# Reading a Two-Helix Binder Against a Stacked-Loop Surface

## The surface under the binder

The surface covered by this binder is built from loops. One end is polar, with asparagines and an aspartate whose backbone is open to hydrogen bonding. The middle carries a histidine, two phenylalanines and some arginine. The far end mixes acidic and basic side chains with a methionine and another phenylalanine. A binder here has to satisfy charge and cover greasy patches at the same time.

The target is a pentapeptide repeat-containing protein from Pseudomonadota, and the sequence shown may be only one domain of it. Proteins of this family typically coil into a helix of short, stacked strands and turns. Every structure and every binding outcome described here is computed; none has been measured.

Target sequence: MPRRRPALADLANADLSGADLTGAKLARADLRHANLTGAKLTSADLDGARMSTAFMGGTRLEGASLRGTDLSFVRAAKARFDRSDMTAATLEKALLKGASFQDARFINTDLMEAKFYEADLERAVMDGVQLRFAVFQDAWMKDCRGCPTHWQNGDTVWQTEERERQRNQ

Starting design, a 72-residue minibinder: MAKLFYKPGSPQVKQMIQAFKEMLEDARSDKDPKHKERFLAKAKEHIREFIEFLEKNNYPQEDIDELKGLLE

In silico complex, binder last:
């Protein structure tokens, strides 16, 4: 029973398509199954939010805080995560075709089986990530620190080997 | 206060059903048998959560039954 926290937003199954949620305070919000297509979440606080299975096509998340956020199974084609902080987030099985992650931070992020087809990872930082079976076919990784060195052609990435490589850089 | 995306009998309910079918197909394509089993279980957990939402809000039984069929 919470004693000193405000009520957590219950937005499960909500229609937030196209909504302007710039800077919204959505820490630990329940957004499971929500429609966030085209929503503007620029600079929003989504730390610890539950967003699994959300529709996030074209969602704007530039500068968002996504620490510890559950983004598993999201359908986030062409979503924009530029400059976002995904420390300790999970993107397990996320569909991220064509999504943008310029200057994004993946620190201790679970990327198991995430699909980054054609994603833009320019200048992103990956440190301590779980990459087992993630796919990076056609992803753009210019100046990405810690990105997988064997990312093209749809091959999977072994998390242990990549973590050792990142640690030695 | 948030407006619900899913209206009873709406195309949006059908959209979510199709998304769950795609989630299951993706999990079944997993080449690691232990990960396949785990991801199928996670997909089914999400399906059960959505079934619960539809039942709680008295959505048409046809949609609920279709979702329950995905758990078999």

The binder opens with a loop, residues K3 to Y6, that runs along the target's N13 and D15 and reaches H33, N35 and F55. Two helices follow. Helix 1 places M16, A19, E22, M23 and D26 over the middle of the surface, from H33 and F55 to R75 and K93. Helix 2 runs past the same region, with H35, R38 and F39 near E92, M112 and E113 at one end and E49, F50 and F53 near R32, H33 and N13 at the other. This starting design is the first incumbent, and each variant below is compared with the incumbent of its moment.

## Where the helices meet K93

The first variant is D26L, on helix 1. Its predicted binding is weaker, and the incumbent stays. In the incumbent, the binder's D26 lies against the target's K93 and forms a salt bridge with it. With leucine, the model settles on no reliable placement, so the new contacts can't be read. A likely reason for the loss is that leucine has no charge to offer the lysine.

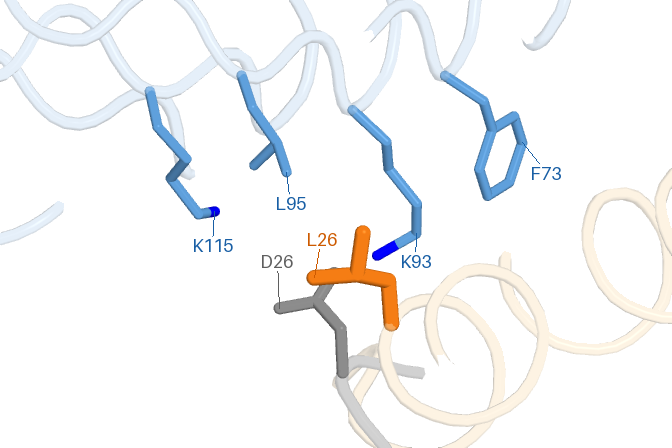
D26L beside the target's F73, K93, L95 and K115, with the old side chain in gray, the new one in orange and the target's residues in blue. The close-ups each come from a single predicted structure, whose polar contacts are dashed; the discussion ignores those that don't recur across predictions.

Across from D26, on helix 2, comes F39L. This replacement is also predicted to diminish binding, and it is not carried forward. The binder's F39 spreads over the target's E92, K93, M112 and E113, touching charged and greasy neighbors alike. The variant's pose is too uncertain to show what leucine does there. Leucine is greasy too, but it lacks the broad, flat ring, which may be what this patch rewards.

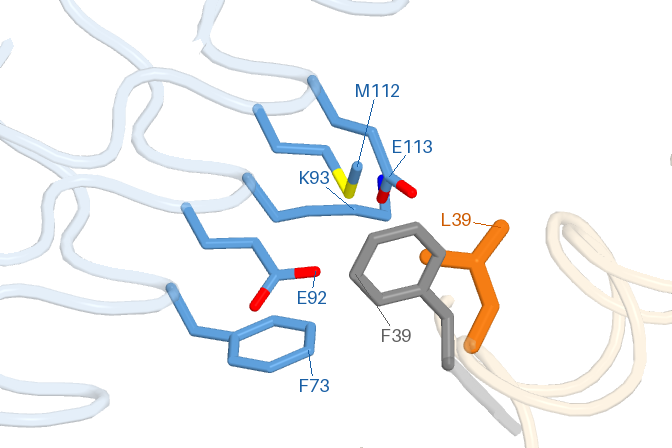
F39L beside the target's F73, E92, K93, M112 and E113.

At the same position, F39Q exchanges the ring for a polar, uncharged chain. Predicted binding is weaker again, and F39 remains. Glutamine could in principle hydrogen bond with the charged residues around it, but the model gives no dependable arrangement in which to see this. The inference from leucine still fits, since glutamine has no aromatic ring either.

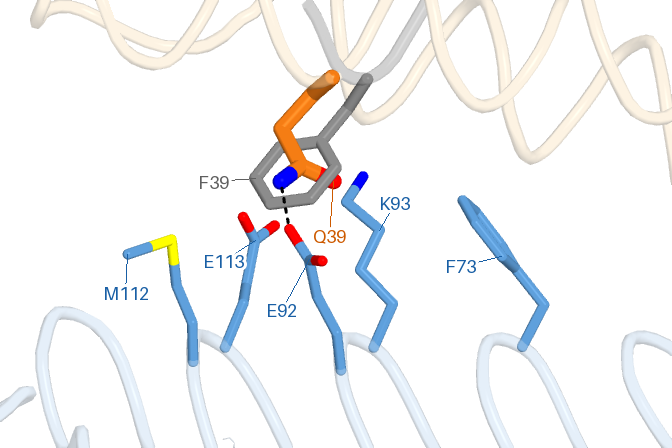
F39Q beside the target's F73, E92, K93, M112 and E113.

## Phenylalanines at the N13 end

F5M moves to the opening loop. It is predicted to diminish binding, so the incumbent keeps its phenylalanine. The binder's F5 does two jobs: its backbone hydrogen bonds with the backbone of the target's N13, and its ring lies against D15, N35 and F55. Methionine is greasy and flexible but not aromatic, and the lost ring is a plausible cause. The variant has no trustworthy pose, so whether the backbone bond survives is unknown.

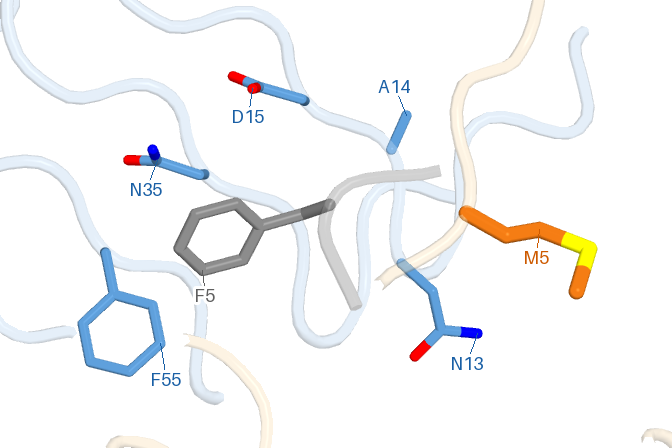
F5M laid onto the earlier design's pose, beside the target's N13, A14, D15, N35 and F55.

F50K lies near the end of helix 2. The drop in predicted binding is large, and the replacement is dropped. F50 rests against the target's H33, ring beside ring. Lysine exchanges that aromatic surface for a long, positively charged chain, which probably costs the contact with H33. The modelled complex is not settled enough to show where the lysine goes.

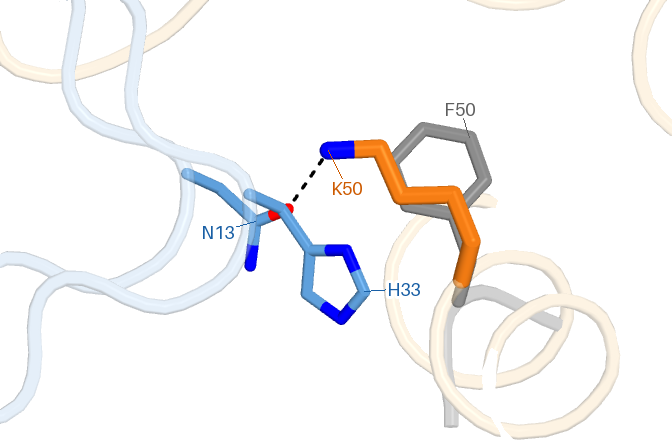
F50K beside the target's N13 and H33.

## Neighbors on helix 2: positions 39 and 38

F39E puts a negative charge where the ring had been. Predicted binding is weaker, and the incumbent is unchanged. The surroundings are mixed: the target's K93 might welcome a glutamate, while E92 and E113 would repel it. No reliable pose shows which effect prevails. What glutamate shares with leucine and glutamine is the missing ring, and that remains the simplest reading.

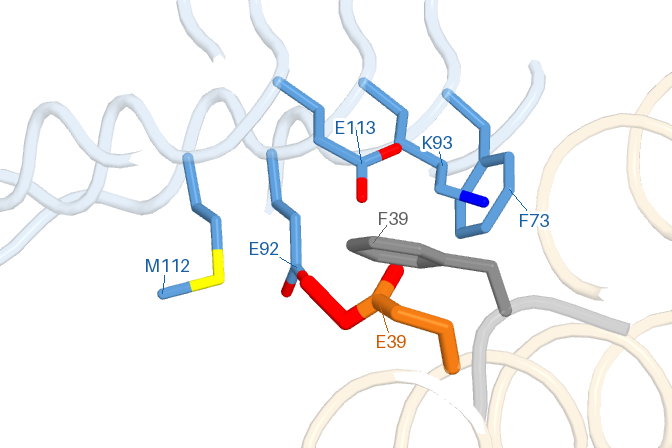
F39E beside the target's F73, E92, K93, M112 and E113.

One residue earlier, R38Y replaces a positive charge with an aromatic ring that carries a hydroxyl. Predicted binding is far stronger, and R38Y becomes part of the incumbent. R38 had made a salt bridge with the target's E92. Y38 gives that up but hydrogen bonds to E92 and lies against both E92 and M112. Nearby, the binder's H35 gains a hydrogen bond to E113. Tyrosine probably suits the spot because it can meet a polar group and a greasy one together, whereas arginine engaged only the acid.

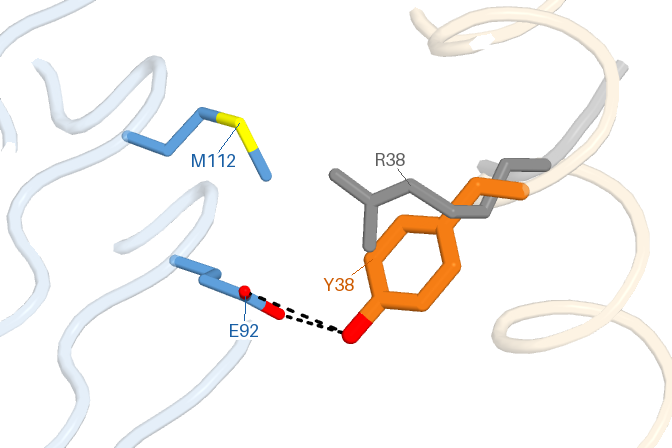
R38Y beside the target's E92 and M112.

## The opening loop along N13 and D15

Y6N, in the opening loop, is predicted to weaken binding by a wide margin, and Y6 is kept. In the incumbent, the binder's Y6 touches the target's N13 and H33, and its side chain hydrogen bonds to the backbone of H33. N6 instead concentrates on N13, bonding to its backbone through both its own backbone and its side chain. Contact with H33 is gone. The neighbors suffer as well: L4 leaves N13, while F5 loses its backbone bond with N13 and its contact with F55. Asparagine is probably too small to span what tyrosine spans.

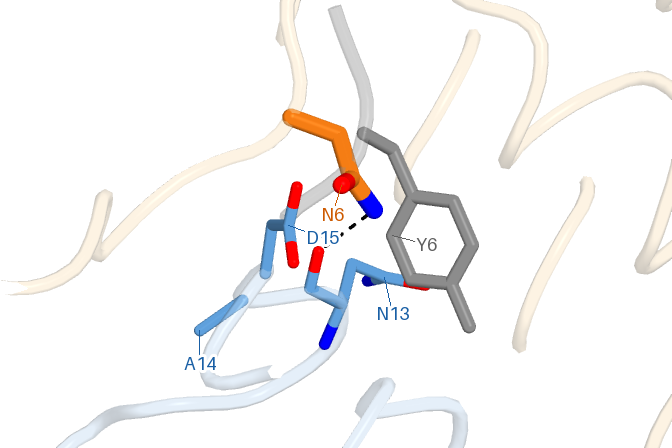
Y6N with the old binder laid onto the new pose, beside the target's N13, A14 and D15.

L4V trims a side chain in the same loop. Predicted binding is weaker, and L4 stays. The incumbent's L4 lies against the target's N13; V4 does not, and its backbone takes over the hydrogen bond with D15 that K3 had made. F5 loses its backbone bond with N13 and its contact with D15. There are gains too, with Y6 touching N35, Q12 hydrogen bonding to D15 and F20 reaching H33, but they don't make up the difference in the prediction. Valine's shorter side chain may be what lets the loop settle differently.

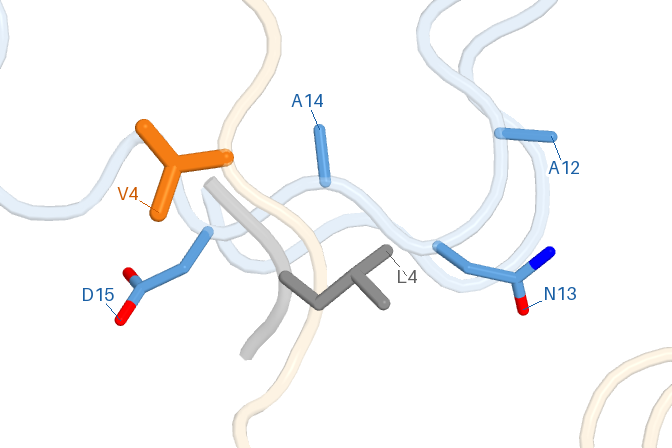
L4V beside the target's A12, N13, A14 and D15.

## Across the middle of the helices

H46Y enlarges a side chain on helix 2. It is predicted to diminish binding, and the histidine is retained. H46 lies against the target's T53 and F73. Y46 keeps both and adds S52, so by contacts alone the variant should look at least as good. The listed contacts do not explain the result.

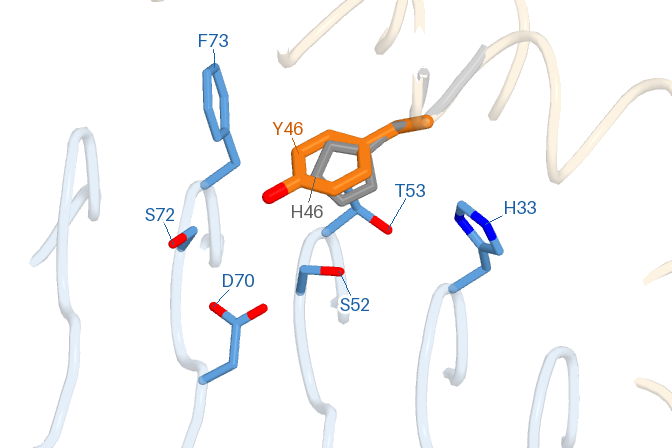
H46Y beside the target's H33, S52, T53, D70, S72 and F73.

D26Q returns to helix 1, now with Y38 in the incumbent. Predicted binding is far weaker, and D26 stays. The aspartate pairs with the target's K93, although it also sits near the like-charged E113. Glutamine would ease that repulsion and is still polar, but it has no charge to pair with K93. Like leucine before it, it leaves the model without a dependable pose. Both losses fit the idea that the negative charge matters here.

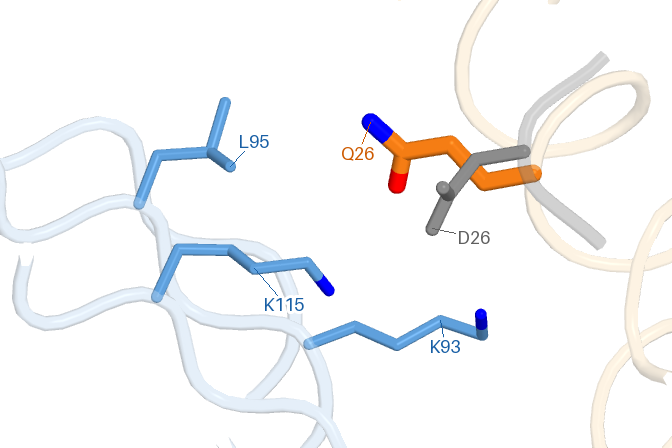
D26Q beside the target's K93, L95 and K115.

K3Q removes a positive charge from the opening loop. Predicted binding is essentially unchanged, and the incumbent keeps its lysine. In both versions residue 3 makes the same hydrogen bond, backbone to backbone, with the target's D15. Since that bond does not use the side chain, it is reasonable that the replacement matters little.

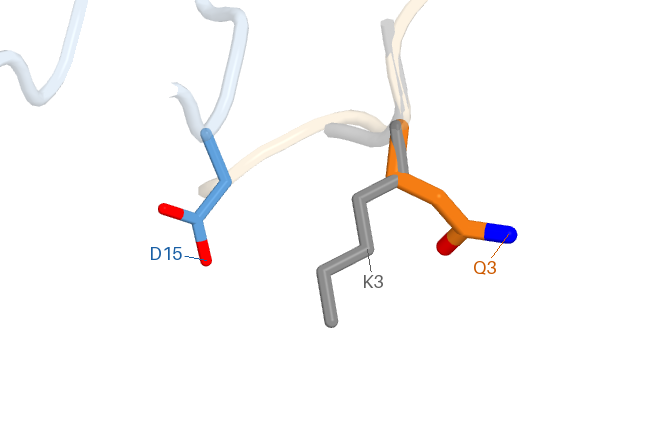
K3Q beside the target's D15.

F39L appears again, this time beside Y38 instead of R38. The predicted loss is now large, and F39 holds its place. The ring still covers the target's E92, K93, M112 and E113 in the incumbent, and once more the leucine version yields no firm pose. The missing ring explains this result as well as the earlier one; why the penalty is larger beside Y38 can't be read from the contacts.

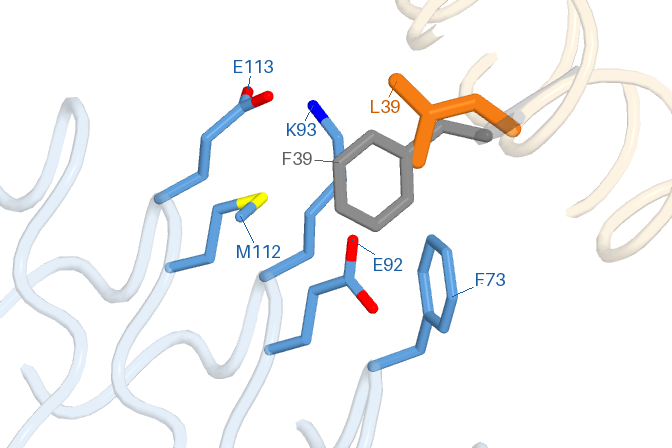
F39L in the design carrying Y38, beside the target's F73, E92, K93, M112 and E113.

## Helix 1 over H33, T53 and F55

M16K replaces a greasy side chain on helix 1 with a charged one. Predicted binding is stronger, and K16 joins Y38 in the incumbent. M16 had only been resting against the target's F55. K16 keeps that contact, lies against H33 too, and hydrogen bonds to H33 and to T53, including the backbone of T53. Elsewhere, F20 comes to rest against H33 and E49 gains a hydrogen bond to it. Lysine's long chain can plausibly cover F55 while its charged end serves the polar groups nearby.

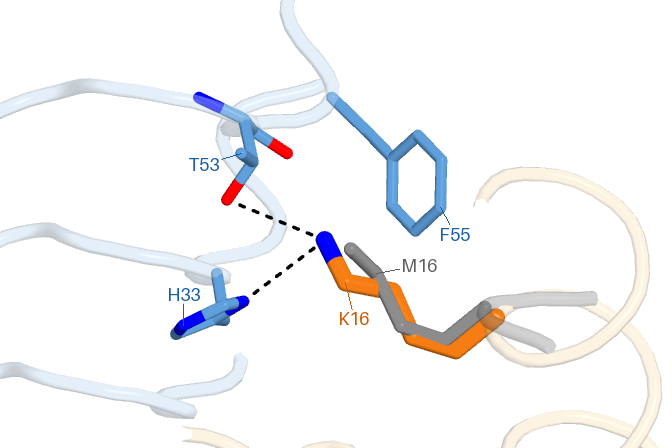
M16K beside the target's H33, T53 and F55.

F53L, near the end of helix 2, leads to far weaker predicted binding and is not kept. Both F53 and L53 lie against the target's N13, and no other contact is reported to change. Leucine does lack the aromatic ring, but the contacts themselves give no account of so large a drop.

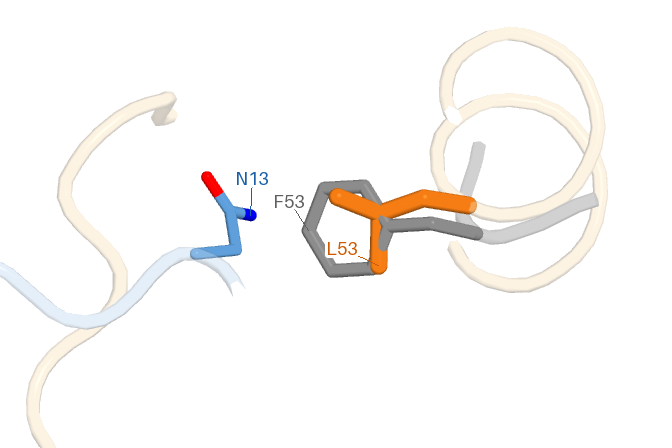
F53L beside the target's N13.

A19G takes away the smallest of side chains from helix 1. The predicted loss is nonetheless large, and the alanine remains. A19 touches the target's F55, and its backbone hydrogen bonds to R75. G19 keeps only a slight contact with R75, and the binder's Q15 comes away from F55 as well. Glycine has no side chain to set against F55, which is one probable part of the cost.

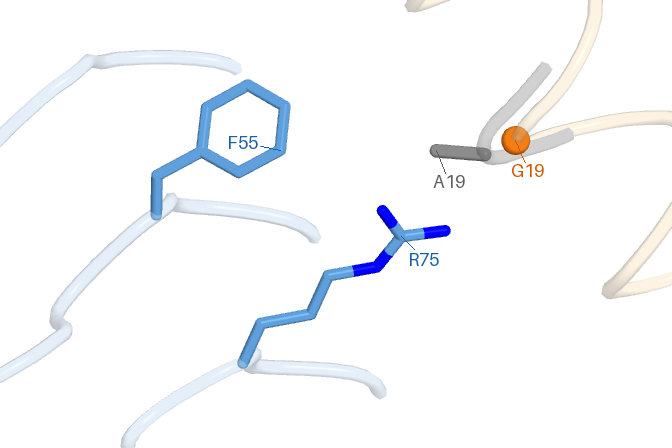
A19G beside the target's F55 and R75.

## Charge at positions 6 and 49

Y6R brings a positive charge to the opening loop. It is predicted to diminish binding greatly, and Y6 remains. R6 forms a salt bridge with the target's D15 and a backbone hydrogen bond with it, while Q12 also engages D15 and H46 reaches H33. In exchange, Y6's contacts with N13 and H33 disappear, K3 loses its backbone bond with D15, L4 leaves N13, and F5 loses its backbone bond there. The attraction between arginine and aspartate probably draws the loop into this less favorable arrangement.

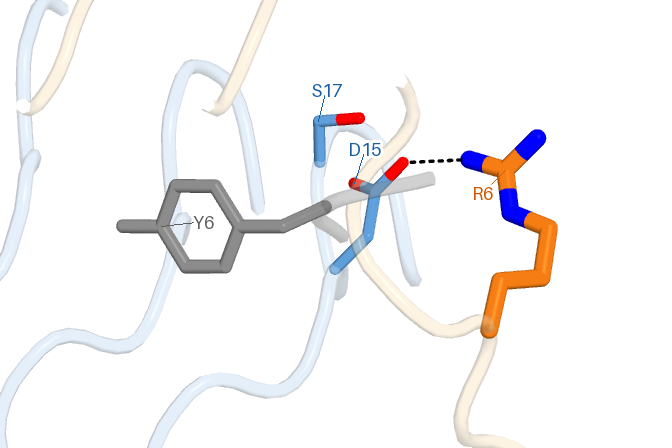
Y6R with the old binder laid onto the new pose, beside the target's D15 and S17.

E49M, on helix 2, removes a negative charge. Predicted binding is far weaker, and E49 stays. The glutamate makes a salt bridge with the target's R32 and a hydrogen bond to H33. M49 still touches both residues but can form neither interaction, which likely accounts for much of the loss. Farther off, K42 gains a salt bridge with E92, while Q15 and A19 leave F55 and A19 loses its backbone bond to R75.

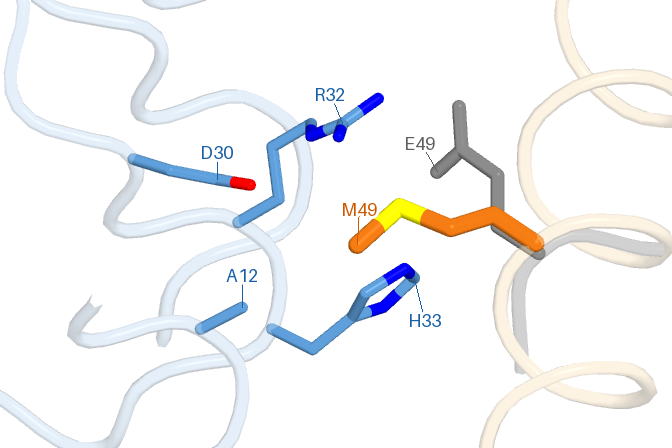
E49M beside the target's A12, D30, R32 and H33.

## The complete interface

The best design overall is the starting sequence with R38Y and M16K, and its predicted binding is far stronger than that of the start.

Final design: MAKLFYKPGSPQVKQKIQAFKEMLEDARSDKDPKHKEYFLAKAKEHIREFIEFLEKNNYPQEDIDELKGLLE

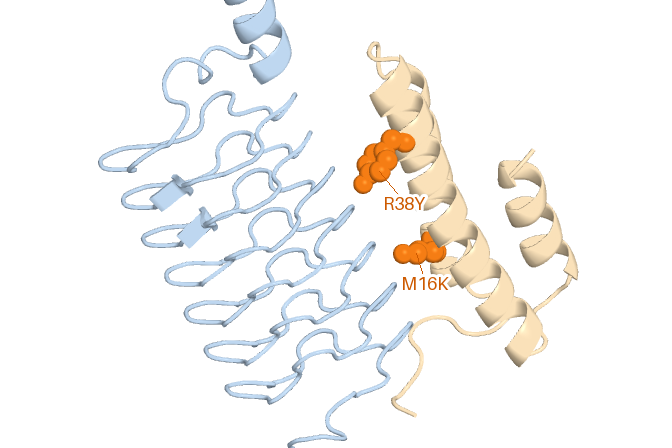
The whole final complex, with the target in pale blue, the binder in pale orange and the side chains that differ from the start, Y38 and K16, as orange spheres.

## What this target wants from a binder

Along the target's N13 and D15, the predictions favor an opening loop that holds its backbone bonds. Y6 and F5 do best as aromatics, and leucine is preferred to valine at position 4. Both replacements of Y6 disturbed the neighboring contacts, even when arginine gained a salt bridge. Position 3 looks tolerant, since glutamine did as well as lysine, although that comparison predates K16, and in the final model K3 also forms a salt bridge with D15.

Over H33, T53 and F55, position 16 favors a long chain with a charged tip, and position 19 favors alanine over glycine. Position 50 favors phenylalanine over lysine, so a lysine near H33 helps in one place and not in another. F53 and H46 are also best left alone, for reasons the contacts don't reveal.

Acidic side chains are favored opposite the target's basic ones: D26 for K93, where neither leucine nor glutamine served, and E49 for R32, where methionine did not. Around E92 and M112, the predictions favor tyrosine at position 38 and phenylalanine at 39, where leucine, glutamine and glutamate all fell short.

The broad advice is to avoid stripping rings from the aromatic positions, to avoid neutralizing D26 or E49, and to be wary of a new contact that pulls the loop away from N13. A longer list of contacts is not by itself a better design, as H46Y shows.